The target is a bacterial HicB family protein, or possibly one domain of it: MSFTAVYEPAAEGGFTCWVEEIPAAISEGDTIEEAESNLMNALKLVLECQRELSDQTRSPASLKRSLELAAA

The starting binder is an antibody Fv: VH: EVQLVESGGGVVQPGRSLRLSCAASGFTFSEYFMHWVRQAPGKGLEWVAVIYPDGSNKYYADSVKGRFTISRDNSKSTLYLQMNNLRAEDTAVYYCARQSHSSGKSGKKVLHALDYWGQGTLVTVSS VL: QSVLTQPPSVSAAPGQKVTISCSGSSSNIGRVEVSWYQQLPGTAPKLLIYDNKPASSGIPDRFSGSKSGTSATLGITGLQTGDEADYYCGTLDLVLQGLVFGGGTKLTVL

Backbone model:
Amino acid sequence: MSFTAVYEPAAEGGFTCWVEEIPAAISEGDTIEEAESNLMNALKLVLECQRELSDQTRSPASLKRSLELAAA
Amino acid sequence: EVQLVESGGGVVQPGRSLRLSCAASGFTFSEYFMHWVRQAPGKGLEWVAVIYPDGSNKYYADSVKGRFTISRDNSKSTLYLQMNNLRAEDTAVYYCARQSHSSGKSGKKVLHALDYWGQGTLVTVSS
Amino acid sequence: QSVLTQPPSVSAAPGQKVTISCSGSSSNIGRVEVSWYQQLPGTAPKLLIYDNKPASSGIPDRFSGSKSGTSATLGITGLQTGDEADYYCGTLDLVLQGLVFGGGTKLTVL
């Protein structure tokens, strides 16, 4: 499973970018390569924050298991 | 010069609908995330909604989700807010705001700053 | 209730320095840059500070920001009567996935 990155060129040069599937993963860069690197960092921040919140709020009695979506 | 001009505010009864417009000029509107932010009289700022440059993604504050719809017409450089089932707590000045392309060069590139705001349009929900 | 916490008011004399605090959490200020907005009486908010620096060349450098942990501070030196305004901190909350603001601080220049 992968995410979809969208890059929008800006009139002043460079790109604004975002992850379609993940709100708040929004960034920019002077080149598409820089924009992609910054967007990966933004995505990581969002996912890490969501995971941290789950860890902090999980019931002590709950069970957790990893899920992995298999490629077809 | 960047300008954002809101219109469409007024006095309406609870349960009614109202549509706000924001006319943009002085920049390439289709390249920018656009927001609505509201401010109840004598109170602070409350974020309402965002729409992405191509109009495909939209997100809302919980207080308005399901009742308000943000939209844009890039060919007219215009942002909209459709407000349905209005409540007294929706009474506020509604601002149209543009999200900056600048990240501040910190290397943490999560964009969110609102670099230009309109003058606001007042919505009063009263019986 | 605002997600970010600011003092309701601060005051200082002309020429003095004042700071305005903004307290958040690890889902916002702890991970994301902070912006500050100035709202002069009867006007729309104006972006003042982004990532601790003046947002544009038209903003005097006597306005500055700092951030530590989950808190941010707006600093204003050389206070002028024209600085009397409401000041709001703002940022993105990565859990709520939307913009959040402080409740605002009224600065009075006495």

Binder residues are marked HC (heavy chain) or LC (light chain), and numbering runs sequentially along each chain. All structures and outcomes are computed predictions, not measurements.

The site combines strands, loops and a helix. HC Phe33, Tyr52 and Pro53 gather around target Trp18, while CDR-H3 hydrogen-bonds along the target strand from Ile26 to Glu28. The light chain covers a largely nonpolar helical face that includes target Leu45, Val46, Cys49 and Leu53. Each step modifies the best design so far, called the template.

## Step 1: HC 111 and LC 92

The HC Leu111Val/LC Leu92Ser variant, modelled with the target, seems to bind no differently from the template. Valine keeps leucine's backbone hydrogen bond to target Ile26 and its packing along the strand, suggesting that a smaller hydrophobe suffices. LC Ser92 only grazes target Ala24, where leucine rests firmly. Neither substitution is kept.

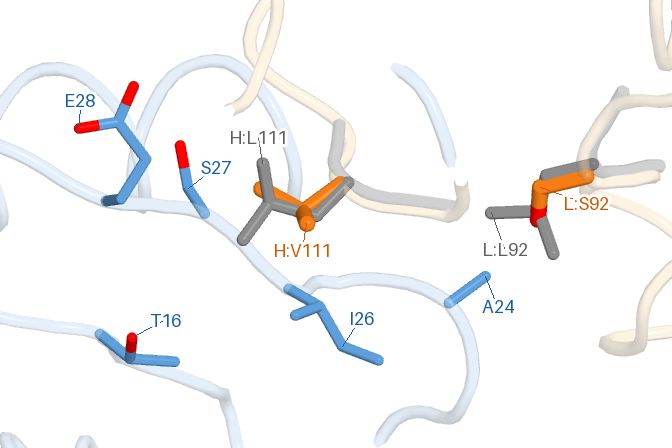
HC Leu111Val/LC Leu92Ser near target Ala24 and Ile26 to Glu28, with old side chains gray, new ones orange and target residues blue. Throughout, dashed lines are the polar contacts of just the one model drawn; the text counts only contacts that most of the models share.

## Step 2: HC 31 and 103

The HC Glu31Tyr/Ser103Gly variant is a weaker predicted binder than the template. In the template, HC Glu31 lies against target Ala10 and Ala11 and hydrogen-bonds to the Ala11 backbone, while HC Ser103 bonds to target Glu28. The variant cannot be placed reliably, so its contacts offer no explanation. It is dropped.

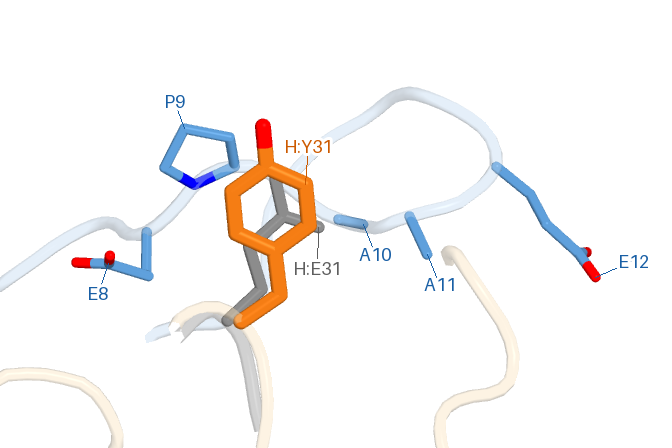
HC Glu31Tyr beside target Glu8 to Glu12.

## Step 3: HC 54 and 59

HC Asp54Ser/Tyr59Ser is predicted to be neutral for binding. The serines give up a faint contact with target Trp18 and the tyrosine's packing on target Pro23. Meanwhile, HC His101 settles against target Thr16 and LC Gln97 bonds to the target Ala24 backbone, perhaps compensating. The template stays.

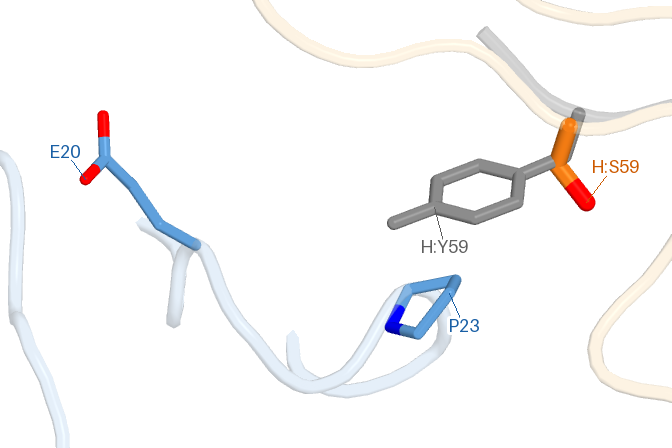
HC Tyr59Ser near target Glu20 and Pro23.

## Step 4: HC 31 and 53, LC 94

Computed binding by HC Glu31Asp/HC Pro53Gln/LC Leu94Met trails that of the template. The original residues touch, respectively, target Ala10 and Ala11, Trp18, and the helix at Leu45, Val46 and Cys49. With all these regions altered and no trustworthy pose, the cause is unclear. Nothing carries forward.

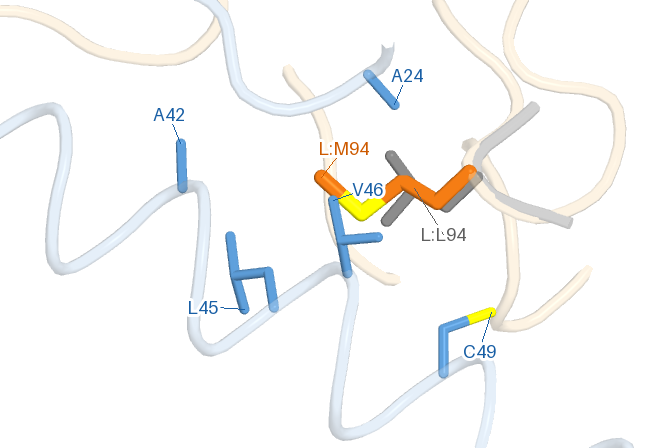
LC Leu94Met facing target Leu45, Val46 and Cys49.

## Step 5: HC 102 and 109

For HC Ser102Arg/Lys109Asn, predicted affinity improves on the template. HC Arg102 just reaches target Glu28, where serine makes no lasting contact, and HC Asn109 retains the backbone hydrogen bond to target Ser27. HC Tyr52 gains packing on target Ile26, while HC His101 loses its bond to target Thr16. Positive charge near the glutamate may help, but neither substitution is tested alone. This variant becomes the template.

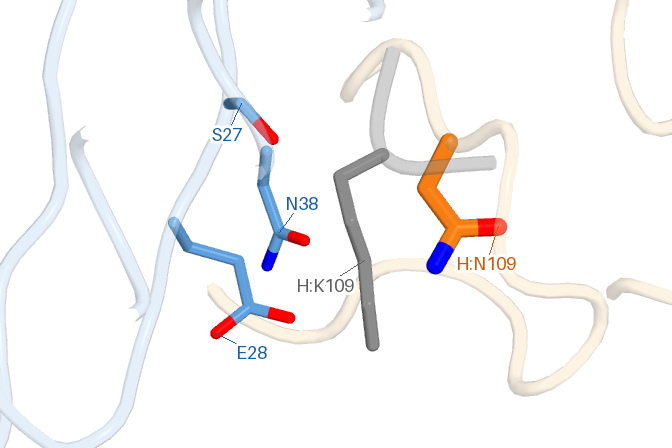
HC Lys109Asn near target Ser27, Glu28 and Asn38.

## Step 6: HC 57, LC 31 and 94

Modelled in complex, HC Asn57Gly/LC Arg31Lys/LC Leu94Ile appears to be a much weaker binder. In the template, HC Asn57 bonds to the target Glu20 backbone, LC Arg31 forms a salt bridge with target Glu52, and LC Leu94 sits on the helix. The variant's placement is too uncertain to show which change matters, and it is discarded.

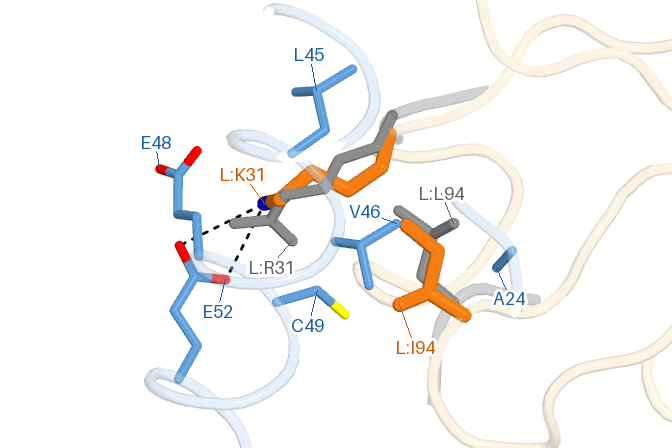
LC Arg31Lys/Leu94Ile along target Leu45, Val46, Cys49 and Glu52.

## Step 7: HC 32 and LC 94

The HC Tyr32Leu/LC Leu94Ile variant is expected to bind more weakly than the template. LC Ile94 still meets target Val46 and Cys49 but misses Leu45, possibly because isoleucine branches closer to the backbone. HC Leu32 loses tyrosine's glancing contact with target Glu12, and HC Val110 comes away from target Ala42. Either substitution could be responsible, and neither is kept.

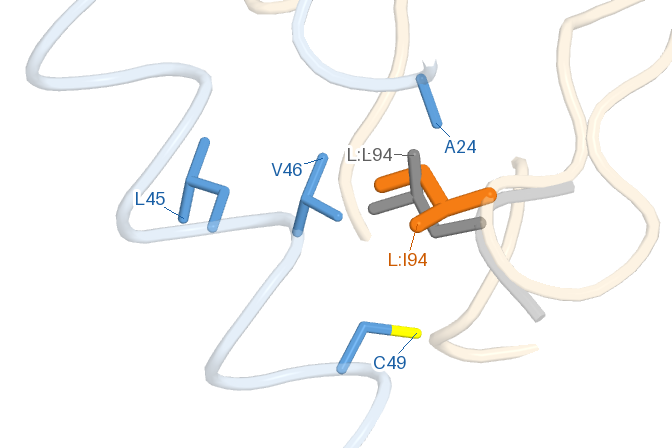
LC Leu94Ile near target Leu45, Val46 and Cys49.

## Step 8: HC 103

HC Ser103Gly is likely neutral for binding, according to the prediction. Glycine loses serine's side-chain hydrogen bond and packing with target Glu28 but keeps the backbone bond, so the hydroxyl seems dispensable. That makes HC Glu31Tyr the likelier culprit in step 2, although the background differs. The template is unchanged.

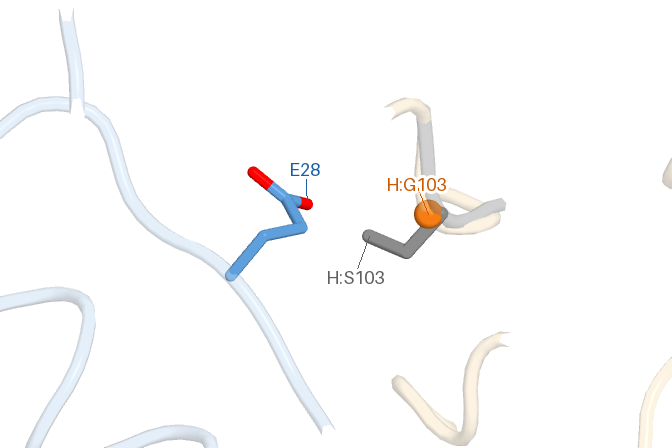
HC Ser103Gly beside target Glu28.

## Step 9: HC 103, 105 and 110

Predicted binding by HC Ser103Gly/Lys105Arg/Val110Ile surpasses that of the template. HC Ile110, one carbon larger than valine, keeps target Ala42 and also reaches Leu45, while LC Leu94 gains a backbone hydrogen bond to target Gln50. HC Gly103 again retains only its backbone bond to target Glu28, and neither lysine nor arginine at HC 105 holds a steady contact. Fuller hydrophobic packing is a plausible but unisolated cause. All three substitutions enter the template.

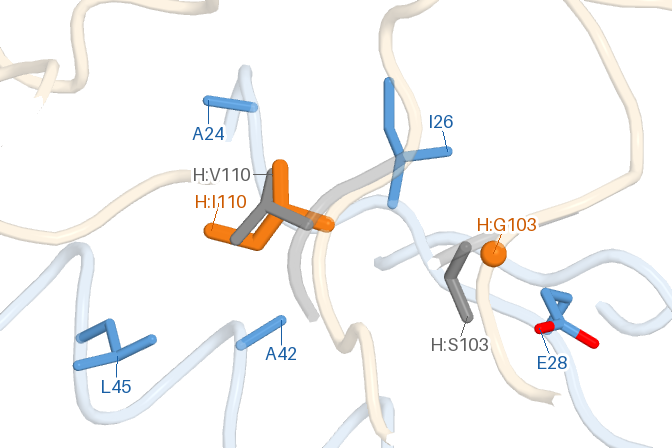
HC Ser103Gly/Val110Ile near target Glu28, Ala42 and Leu45.

## Step 10: HC 111

With HC Leu111Asn, computed affinity declines sharply. Asparagine hydrogen-bonds to target Glu28, but loses leucine's backbone pairing with Ile26 and its packing on Ile26 and Ser27. Since valine is tolerated in step 1, a nonpolar side chain probably holds this backbone against the strand. Leucine stays.

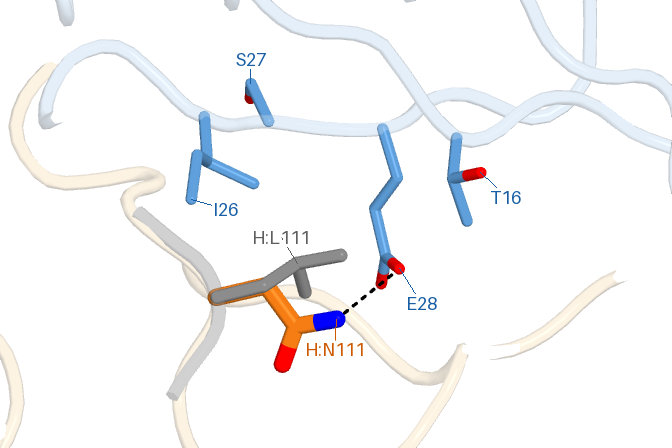
HC Leu111Asn near target Thr16 and Ile26 to Glu28.

## Step 11: HC 33 and 109, LC 94

The modelled HC Phe33Trp/HC Asn109Gln/LC Leu94Gln variant looks like a far weaker binder. In the template, HC Phe33 rests on target Trp18 and Ile26, HC Asn109 meets target Ser27 and Asn38, and LC Leu94 covers the helix. Added bulk or a polar amide on a greasy surface could be costly, but no dependable pose emerges to settle this. The variant is dropped.

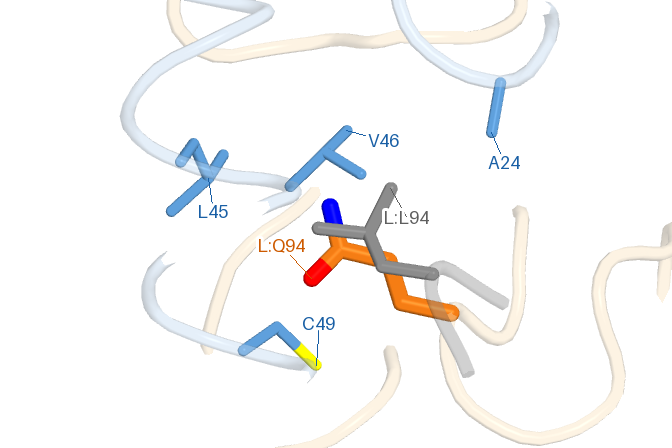
LC Leu94Gln facing target Leu45, Val46 and Cys49.

## Step 12: HC 109 and LC 31

The HC Asn109Tyr/LC Arg31Lys variant is a weaker predicted binder than the template. Tyrosine keeps the backbone bond to target Ser27 but loses asparagine's contact with target Asn38. Lysine preserves arginine's contacts with target Cys49 and Glu52, salt bridge included, and adds Glu48. LC Leu94 loses its bond to target Gln50. The losses may outweigh the gain, though neither substitution can be singled out. The template stands.

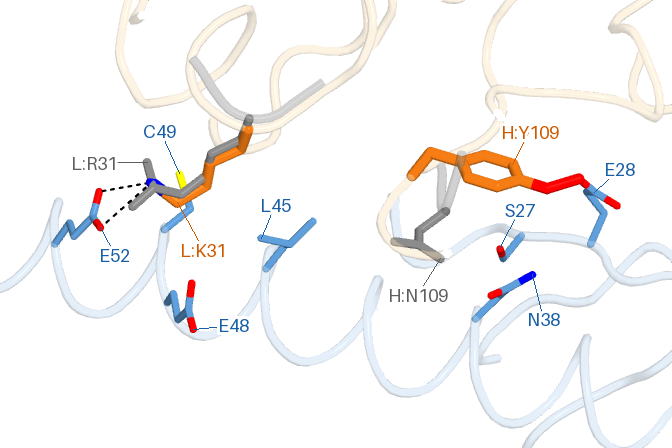
HC Asn109Tyr/LC Arg31Lys near target Ser27, Asn38, Cys49 and Glu52.

## Step 13: HC 101

HC His101Gln is predicted to be strongly detrimental to binding. Histidine hydrogen-bonds to target Glu12 and leans on Thr16, whereas glutamine turns to target Ala10 and the Ala11 backbone. HC Glu31 loses its packing on those alanines. The ring apparently suits a niche that the flexible amide abandons, disturbing its neighbour. Histidine is retained.

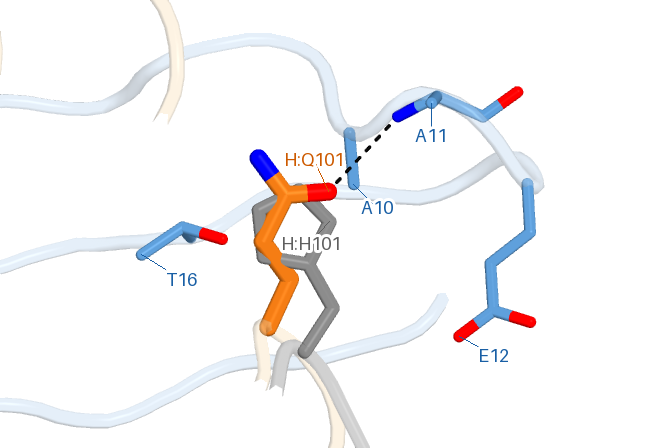
HC His101Gln among target Ala10, Ala11, Glu12 and Thr16.

## Step 14: HC 31

Modelled binding by HC Glu31Ser falls behind that of the template. Serine removes a negative charge close to target Glu12, but it touches target Glu8 in place of Ala10 and Ala11 and forfeits the bond to the Ala11 backbone. HC His101 gains contact with target Ala10, while LC Leu94 loses its bond to target Gln50. Glutamate's contacts seem worth the repulsion, and it stays.

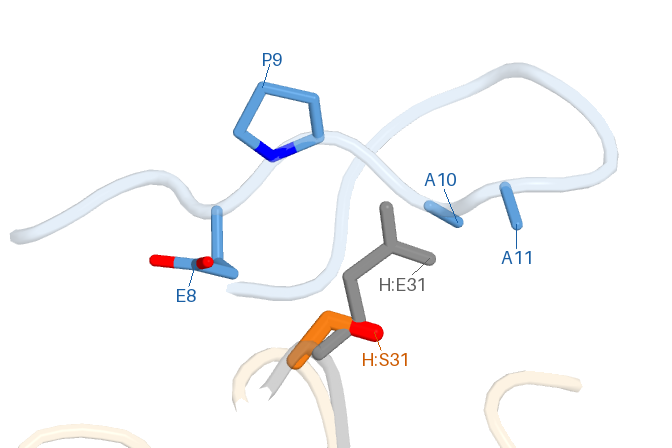
HC Glu31Ser beside target Glu8 to Ala11.

## Step 15: HC 108

For HC Lys108Ser, predicted affinity rises above the template's. Lysine has no lasting contact, and serine merely brushes target Asn41 and Leu45. The larger change is at HC Arg105, which now forms salt bridges with target Glu28 and Glu34. Removing a long, positive neighbour may let the loop bring that arginine to the acidic patch. The substitution is kept.

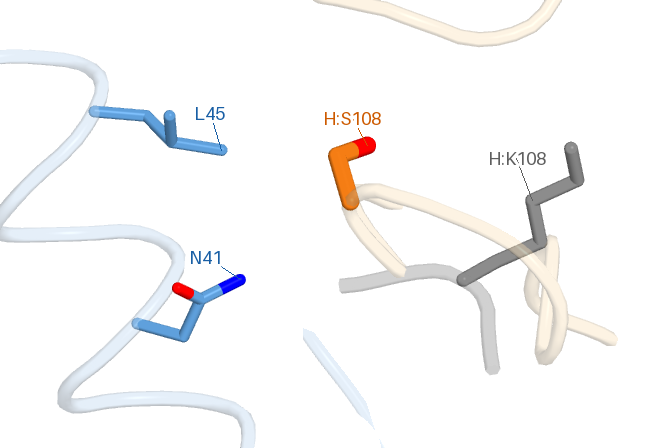
HC Lys108Ser near target Asn41 and Leu45, with the old binder laid onto the new pose.

## What the predictions favor

The best design comes from step 15 and is predicted to bind far better than the start: VH: EVQLVESGGGVVQPGRSLRLSCAASGFTFSEYFMHWVRQAPGKGLEWVAVIYPDGSNKYYADSVKGRFTISRDNSKSTLYLQMNNLRAEDTAVYYCARQSHRGGRSGSNILHALDYWGQGTLVTVSS VL: QSVLTQPPSVSAAPGQKVTISCSGSSSNIGRVEVSWYQQLPGTAPKLLIYDNKPASSGIPDRFSGSKSGTSATLGITGLQTGDEADYYCGTLDLVLQGLVFGGGTKLTVL

It carries HC Ser102Arg/Ser103Gly/Lys105Arg/Lys108Ser/Lys109Asn/Val110Ile, all in CDR-H3.

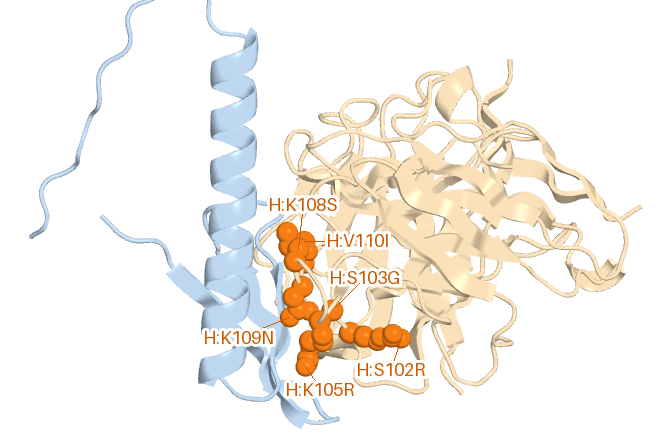
The final complex, with the target pale blue, the binder pale orange and side chains that differ from the start as orange spheres.

Along the target strand, the predictions favor a nonpolar residue at HC 111 and intact backbone pairing with target Ile26. Near target Ala10 to Glu12, they favor HC His101 and Glu31. These preferences rest on single substitutions, as does that for serine over lysine at HC 108.

Other preferences are inferred from combined substitutions and the final model. HC Arg105 pairs with target Glu28, Asp30 and Glu34, the compact HC Asn109 hydrogen-bonds to target Ser27 and Glu28, and HC Ile110 rests on target Ala42. Aromatic HC Phe33 and Tyr52 cover target Trp18 and Ile26. Leucine appears to suit LC 94, since every variant replacing it fares worse, though always alongside other changes.

The predictions argue against trading nonpolar packing along the strand for a polar contact, reshaping the leucine on the helix, or removing an apparent charge clash at the cost of that residue's other contacts.